Mutations in a minibinder designed against MraZ

Target, the transcriptional regulator MraZ from Mycoplasmoides gallisepticum: MFIGNYQHNIDPKGRLSIPSKLRSLIQDSVVLSRGLDGCLELRTNQEFENYANKFLSQSNNKQQNRNYKRLLFANSLTVEIDSANRILIPANFKKMANLSKEVVIIGMGDHIELWDINAYEQFNEANFDKFNELAESMDDDH

Starting binder, 69 residues: SDEAKRAMVEEFKRLVMRSLPLSPISMYDRYIAILKRLARNNPSVRPELEELIRFVEEKKREKEEEEAQ

Predicted structure:
Amino acid sequence: MFIGNYQHNIDPKGRLSIPSKLRSLIQDSVVLSRGLDGCLELRTNQEFENYANKFLSQSNNKQQNRNYKRLLFANSLTVEIDSANRILIPANFKKMANLSKEVVIIGMGDHIELWDINAYEQFNEANFDKFNELAESMDDDH
Amino acid sequence: SDEAKRAMVEEFKRLVMRSLPLSPISMYDRYIAILKRLARNNPSVRPELEELIRFVEEKKREKEEEEAQ
């Protein structure tokens, strides 16, 4: 289970070191995916299969589920972890997540999230508003 | 429904786990206060909410220890 938060720098070529506590839970490769909120996500092969299978277990007659599955696979890539415990983030993924230098790395249980620090700070401000709105929704649902 | 409330608790957990890493200690207290109110008002998901409260309290304590060093 991925737990913890870390801050590492991505180099100009797109290499990012994986925190040692998170690295110990991963074999030789990891699946890199575009996240829904402007981050990147890392999963083990098994966790990616589990994640993808949520859509395989649903009816394939639903066009929305099929389109999401296509987008997920089209926006995912297996990356190797090198001998220095780094992954190479391709330029298109760096650009999508606006990764420039400082990267916030967050263990989310079944995946890791990679955030540009400035994007994370903006997301974090909105995140409390979402939390508070959801809390008010629960109080109103008798 | 109870099922809807359990889904909301899972969403609370995701939002909290994303927020805490760079949050000041005062933000932890804000989360805890809201979660405690929700646990009082929503008995069907109180155990799940209390578990999340304990998680945030544990992370708050870890952050306080880091700042004291």

The site centres on a largely helical stretch near the target's C-terminus. Binder helices 1 and 2 cover its nonpolar residues Phe128, Phe131, Leu134, Ala135 and Met138, with salt bridges to acidic target residues at the edges. Nothing here has been tested in an assay, and all structures and binding effects are model predictions. Each design mutates the reference, meaning the best binder so far, and its mutations carry forward only if it becomes the new reference.

Design 1. Leu15Gln + Tyr31Met. Binder Leu15, in helix 1, contacts target Asn127, Lys130 and Phe131, while Tyr31, in helix 2, lies against target Phe128 and Phe131. The predicted effect is negative. No reliable binding mode emerges, perhaps because both mutations disturb the nonpolar cover over Phe131.

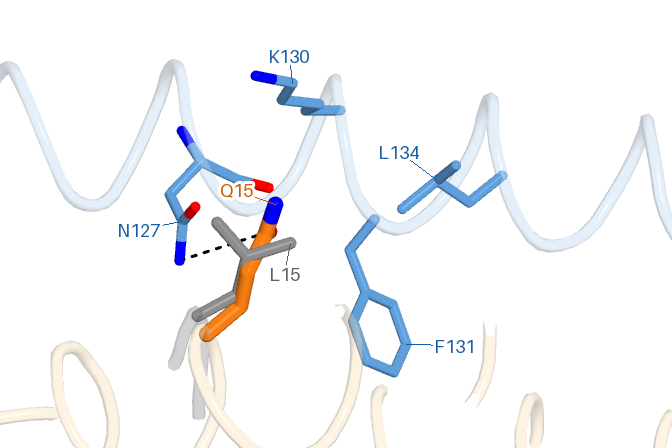
Leu15Gln near target Asn127, Lys130, Phe131 and Leu134, with the old side chain gray, the new one orange and target residues blue. Dashes in these pictures mark polar contacts in a single prediction; the text counts only contacts that most of the models share.

Design 2. Met8Phe + Leu15Ala. Binder Met8, in helix 1, touches target Leu134 and Met138, and Leu15 reaches Phe131. The pair has a negative predicted effect, and the binder's placement becomes uncertain. A rigid ring may crowd position 8, or alanine may leave a gap at 15.

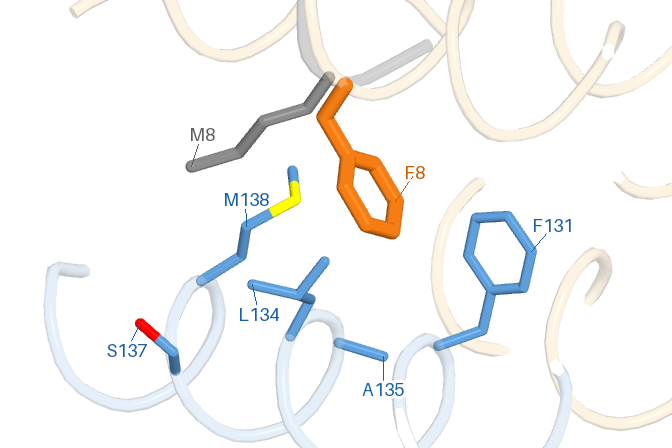
Met8Phe near target Leu134, Ser137 and Met138.

Design 3. Leu15Met. The leucine rests on target Asn127, Lys130 and Phe131. Here the predicted effect is neutral. Methionine, similarly sized and nonpolar, keeps those contacts and the backbone hydrogen bond to Asn127, although binder Arg18 loses its salt bridge to target Asp37.

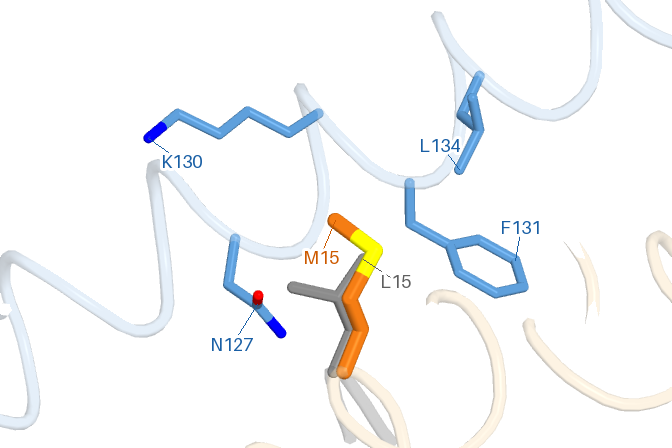
Leu15Met near target Asn127, Lys130 and Phe131.

Design 4. Leu22Tyr + Asn41Arg. Binder Leu22, ending helix 1, touches only target Tyr120, and Asn41, in helix 2, grazes target Asp139. The predicted effect is positive, and this becomes the reference. Tyr22 nestles against target Ile106, Met108, Glu113, Trp115 and Phe123, hydrogen-bonds to Glu113, and makes backbone hydrogen bonds with Tyr120 and Asn124. Arg41 forms a salt bridge with Asp139. Either could help: tyrosine suits a nonpolar pocket containing an acid, and arginine supplies reach and complementary charge.

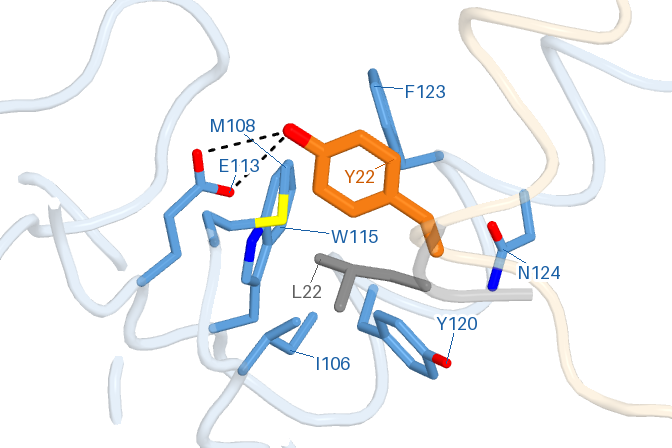
Leu22Tyr among target Ile106, Met108, Glu113, Trp115 and Phe123, with the old binder overlaid on the new pose.

Design 5. Met27Gln + Arg30Asn. In helix 2, Met27 contacts target Asn124 and Phe128, while Arg30 lies on Phe128 and pairs with target Glu125. Together the mutations have a negative predicted effect. Both new residues still touch Phe128, but the Asn124 contact and the salt bridge disappear. Neutral amides probably replace nonpolar surface and positive charge poorly.

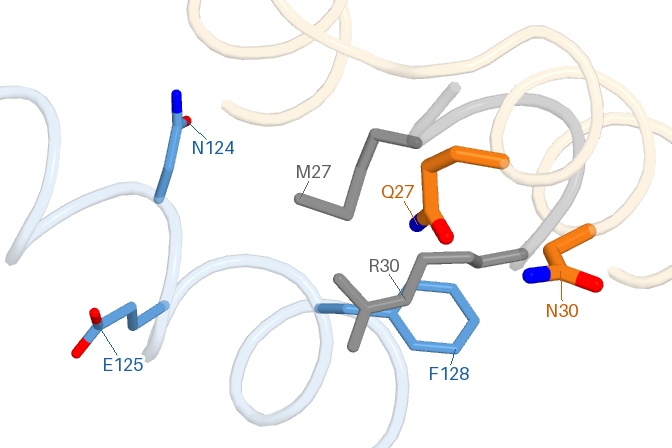
Met27Gln + Arg30Asn near target Asn124, Glu125 and Phe128.

Design 6. Phe12Glu. Binder Phe12, in helix 1, sits among target Phe131, Leu134, Ala135 and Met138. The predicted effect is strongly negative. The complex has no dependable arrangement, plausibly because burying a carboxylate among nonpolar groups is costly.

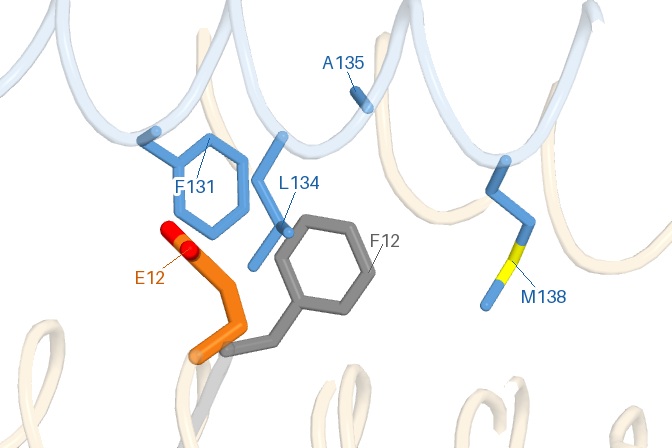
Phe12Glu near target Phe131, Leu134, Ala135 and Met138, with the variant overlaid on the earlier pose.

Design 7. Ile34Val. Binder Ile34, in helix 2, meets target Phe128, Phe131 and Asn132. With a positive predicted effect, this design becomes the reference. Valine keeps both phenylalanine contacts and loses Asn132. The smaller side chain may fit more comfortably, though the contacts alone do not explain the gain.

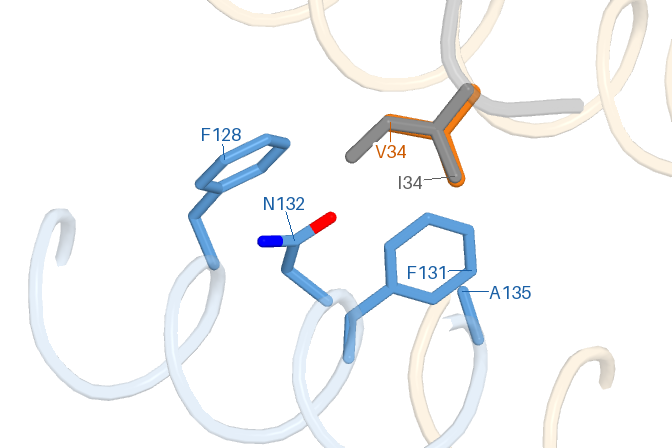
Ile34Val near target Phe128, Phe131 and Asn132.

Design 8. Glu11Pro + Val34Pro. Binder Glu11, in helix 1, touches target Leu134, and Val34 touches Phe128 and Phe131. A large negative effect is predicted. Pro11 makes no lasting contact, and Pro34 retains only Phe131. Proline lacks the backbone hydrogen needed for helical bonding, so both helices may be distorted.

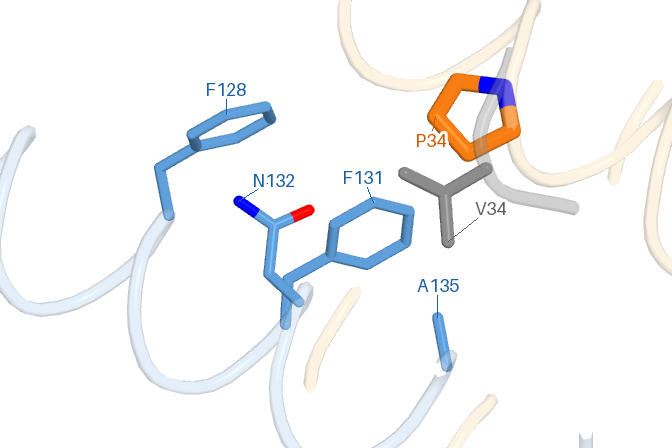
Val34Pro near target Phe128 and Phe131.

Design 9. Phe12Tyr. The original ring contacts target Phe131, Leu134, Ala135 and Met138. The predicted effect is negative. Tyrosine keeps these partners and adds hydrogen bonds to the backbone of Leu134 and Ala135, but these may not repay the cost of burying its hydroxyl.

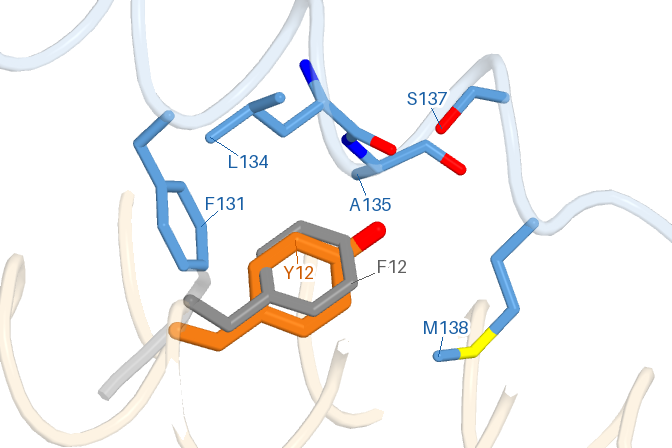
Phe12Tyr near target Phe131, Leu134, Ala135 and Met138.

Design 10. Tyr31Leu + Val34Ile. Both binder residues lie against target Phe128 and Phe131. For this pair the predicted effect is strongly negative, with no convincing docked structure. Earlier references docked with Ile34, which suggests that losing the ring at 31 matters, though Tyr31Leu is not tested alone.

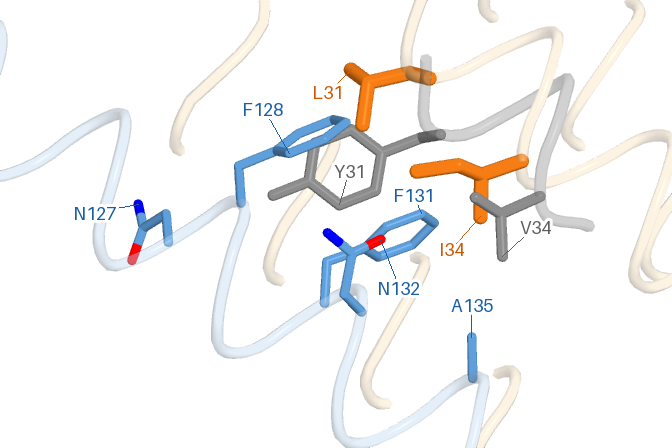
Tyr31Leu + Val34Ile near target Phe128, Phe131 and Asn132.

Design 11. Phe12Met. Binder Phe12 occupies the patch formed by target Phe131, Leu134, Ala135 and Met138. The predicted effect is essentially nil. Methionine reaches the same residues, suggesting that nonpolar bulk matters here more than aromaticity.

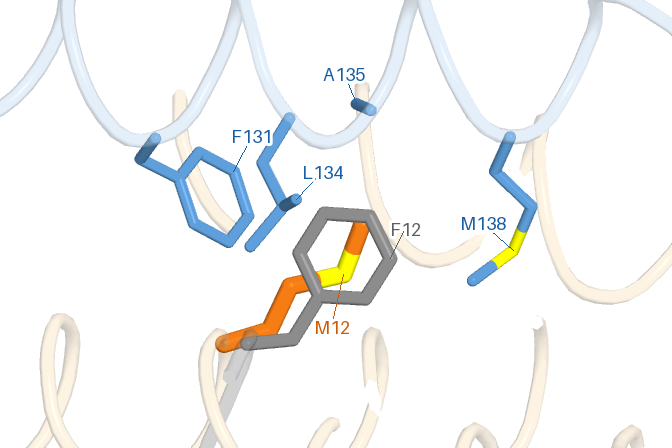
Phe12Met near target Phe131, Leu134, Ala135 and Met138.

Design 12. Pro24Lys + Tyr31Phe. Binder Pro24, in the loop after helix 1, brushes target Tyr120 and Asn124, while Tyr31 contacts Phe128 and Phe131. The combined predicted effect is negative. Lys24 only skims target Tyr120 and Glu121, and Phe31 keeps the tyrosine's partners. The contacts leave the result unexplained, but loop rigidity or the missing hydroxyl could matter.

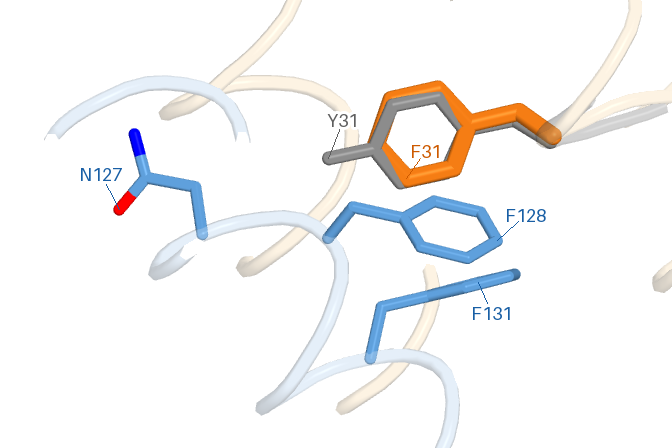
Tyr31Phe near target Asn127, Phe128 and Phe131.

Design 13. Tyr31Thr + Arg37Asp. In helix 2, Tyr31 covers target Phe128 and Phe131, and Arg37 forms a salt bridge with target Asp139. The model predicts a strongly negative effect and cannot place the binder with confidence. Threonine is probably too small to replace the ring, and aspartate could repel Asp139.

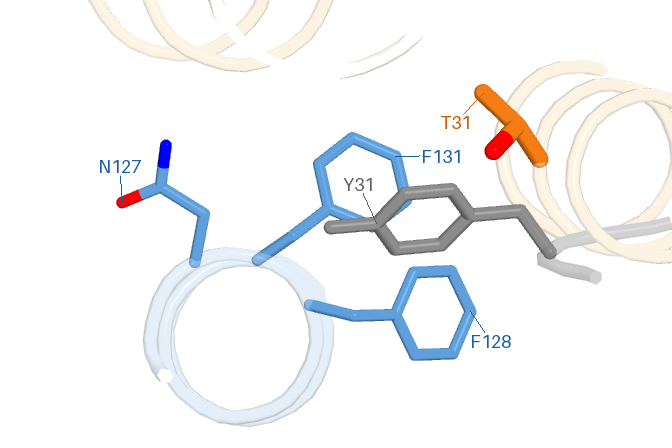
Tyr31Thr near target Asn127, Phe128 and Phe131.

Design 14. Ser1Met. The binder's first residue makes a backbone hydrogen bond with target Asp141. The predicted effect is neutral. Methionine scarcely reaches Asp141, so this contact between chain ends seems dispensable.

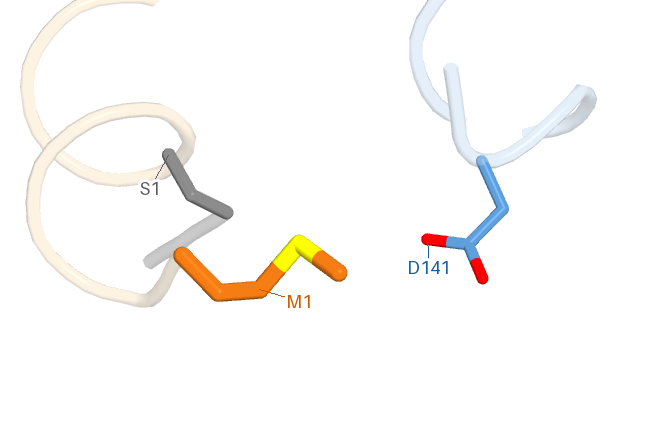
Ser1Met near target Asp141.

Design 15. Leu15Gly + Glu66Pro. Binder Leu15 now contacts target Lys130 and Phe131, while Glu66, in helix 3, grazes target Ile3. Their joint predicted effect is negative. Neither replacement holds a stable contact. Glycine removes a packing side chain, and both substitutions may weaken their helices.

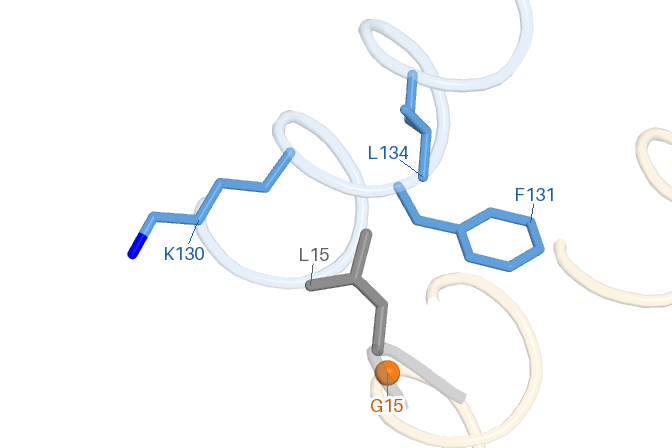
Leu15Gly near target Lys130, Phe131 and Leu134.

Design 16. Met8Ile + Leu15Met. Binder Met8 touches target Leu134, Ser137 and Met138, and Leu15 touches Lys130 and Phe131. The predicted effect is negative and large, leaving no trustworthy binding mode. Leu15Met was neutral on an earlier reference, so the cause may be isoleucine's branched shape, the pairing or the changed background.

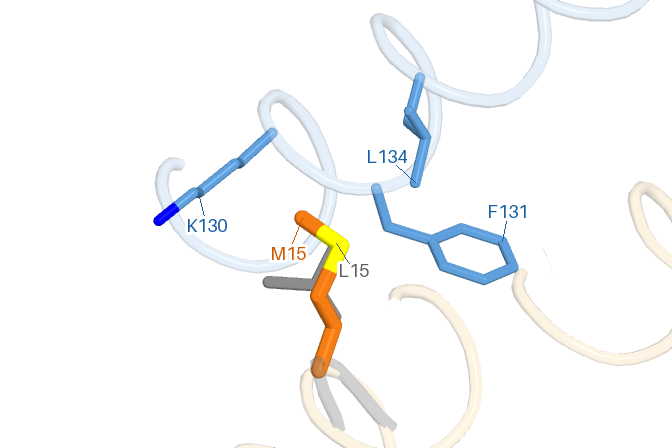
Leu15Met near target Lys130, Phe131 and Leu134, with the variant overlaid on the earlier pose.

Design 17. Ser19Leu + Glu66Ala. Binder Ser19, in helix 1, contacts target Asn127, and Glu66 lies just within reach of target Ile3. A positive predicted effect makes this the reference. Leu19 keeps the Asn127 contact, while Ala66 and binder Glu62 settle against Ile3. Binder Lys63 and the backbone of Tyr22 gain hydrogen bonds to target Asn5, although binder Met27 leaves Phe128. Alanine may let helix 3 approach the target's N-terminus, and leucine may stabilize helix 1, but their contributions cannot be separated.

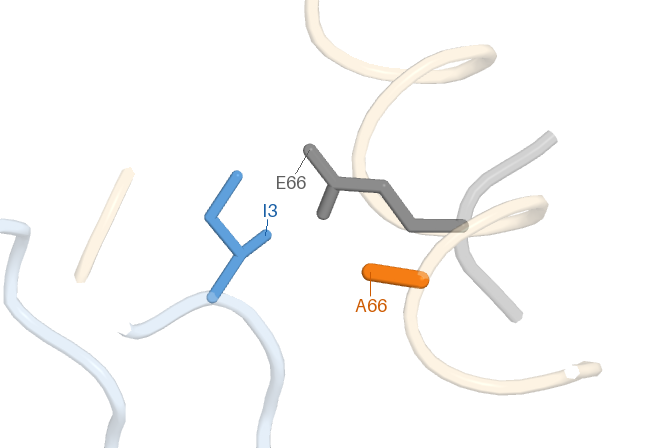
Glu66Ala near target Ile3.

Design 18. Pro24Phe. This loop proline only lightly touches target Asn5, Tyr120 and Asn124. The predicted effect is negative. Phenylalanine rests on Asn5 and Tyr120 and makes a backbone hydrogen bond to Tyr120, while binder Met27 shifts from target Asn124 to Phe128. Proline's hold on the loop's shape may be worth more than the added contacts.

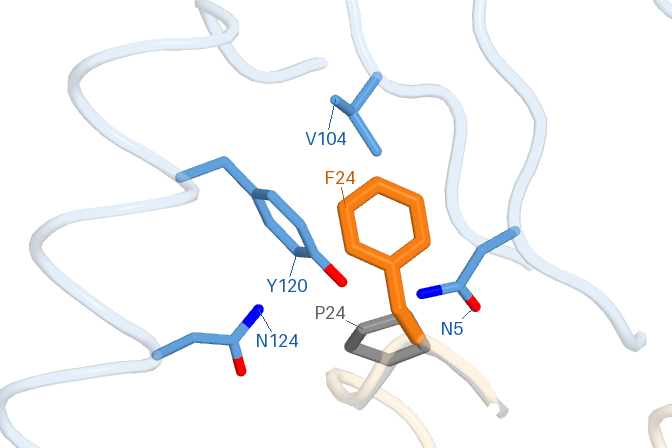
Pro24Phe near target Asn5, Val104, Tyr120 and Asn124.

Design 19. Met8Ile + Glu67Gln. Binder Met8 contacts target Leu134, Ser137 and Met138. Glu67, in helix 3, touches target Gly4 and Tyr6 and hydrogen-bonds to the Asn5 backbone. A negative effect is predicted. Both replacements keep their partners, so the direct contacts offer no explanation. Elsewhere, binder Tyr22 and Met27 lose hold of target Asn124, hinting at a shifted fit.

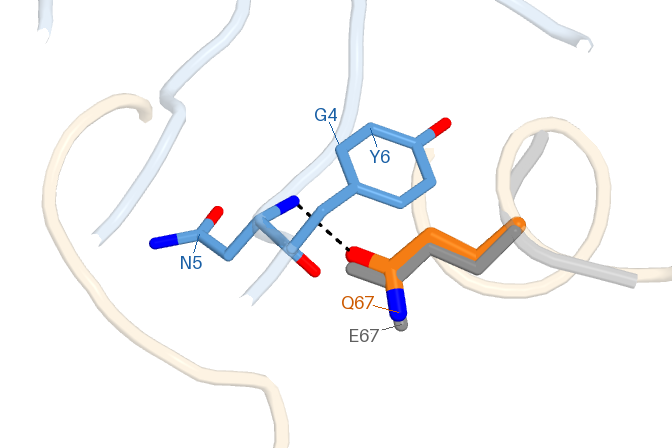
Glu67Gln near target Gly4, Asn5 and Tyr6.

The best binder is design 17, which carries Ser19Leu + Leu22Tyr + Ile34Val + Asn41Arg + Glu66Ala. Its interface is confidently modelled, and the predicted effect relative to the start is strongly positive.

Final binder: SDEAKRAMVEEFKRLVMRLLPYSPISMYDRYIAVLKRLARRNPSVRPELEELIRFVEEKKREKEEAEAQ

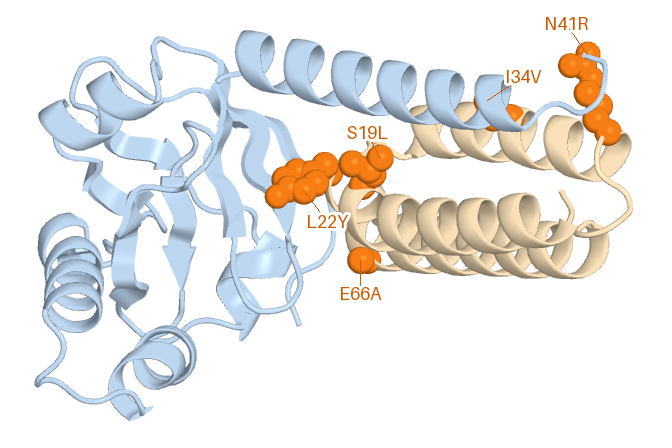
The final complex, with the target pale blue, the binder pale orange and side chains that differ from the start as orange spheres.

The predictions favor a nonpolar core over target Phe128, Phe131, Leu134, Ala135 and Met138. On the binder, this means phenylalanine or methionine at 12, leucine at 15 (methionine is tolerated in the starting background) and valine rather than isoleucine at 34. Met8 and Tyr31 are best kept, although they were only ever changed alongside other residues.

Around that core, the favored designs place Tyr22 in the pocket by target Met108, Glu113, Trp115 and Phe123, and set Arg30, Arg37 and Arg41 against target Glu125 and Asp139. They also pair Leu19 at target Asn127 with a small Ala66 against target Ile3. Support for these choices comes from combined mutations.

The predictions disfavor charge or a hydroxyl at binder position 12 and replacement of Pro24. Designs that put proline or glycine into the helices, shrink position 15 or 31, or remove interface arginines also fare worse. Extra contacts alone do not ensure better predicted binding.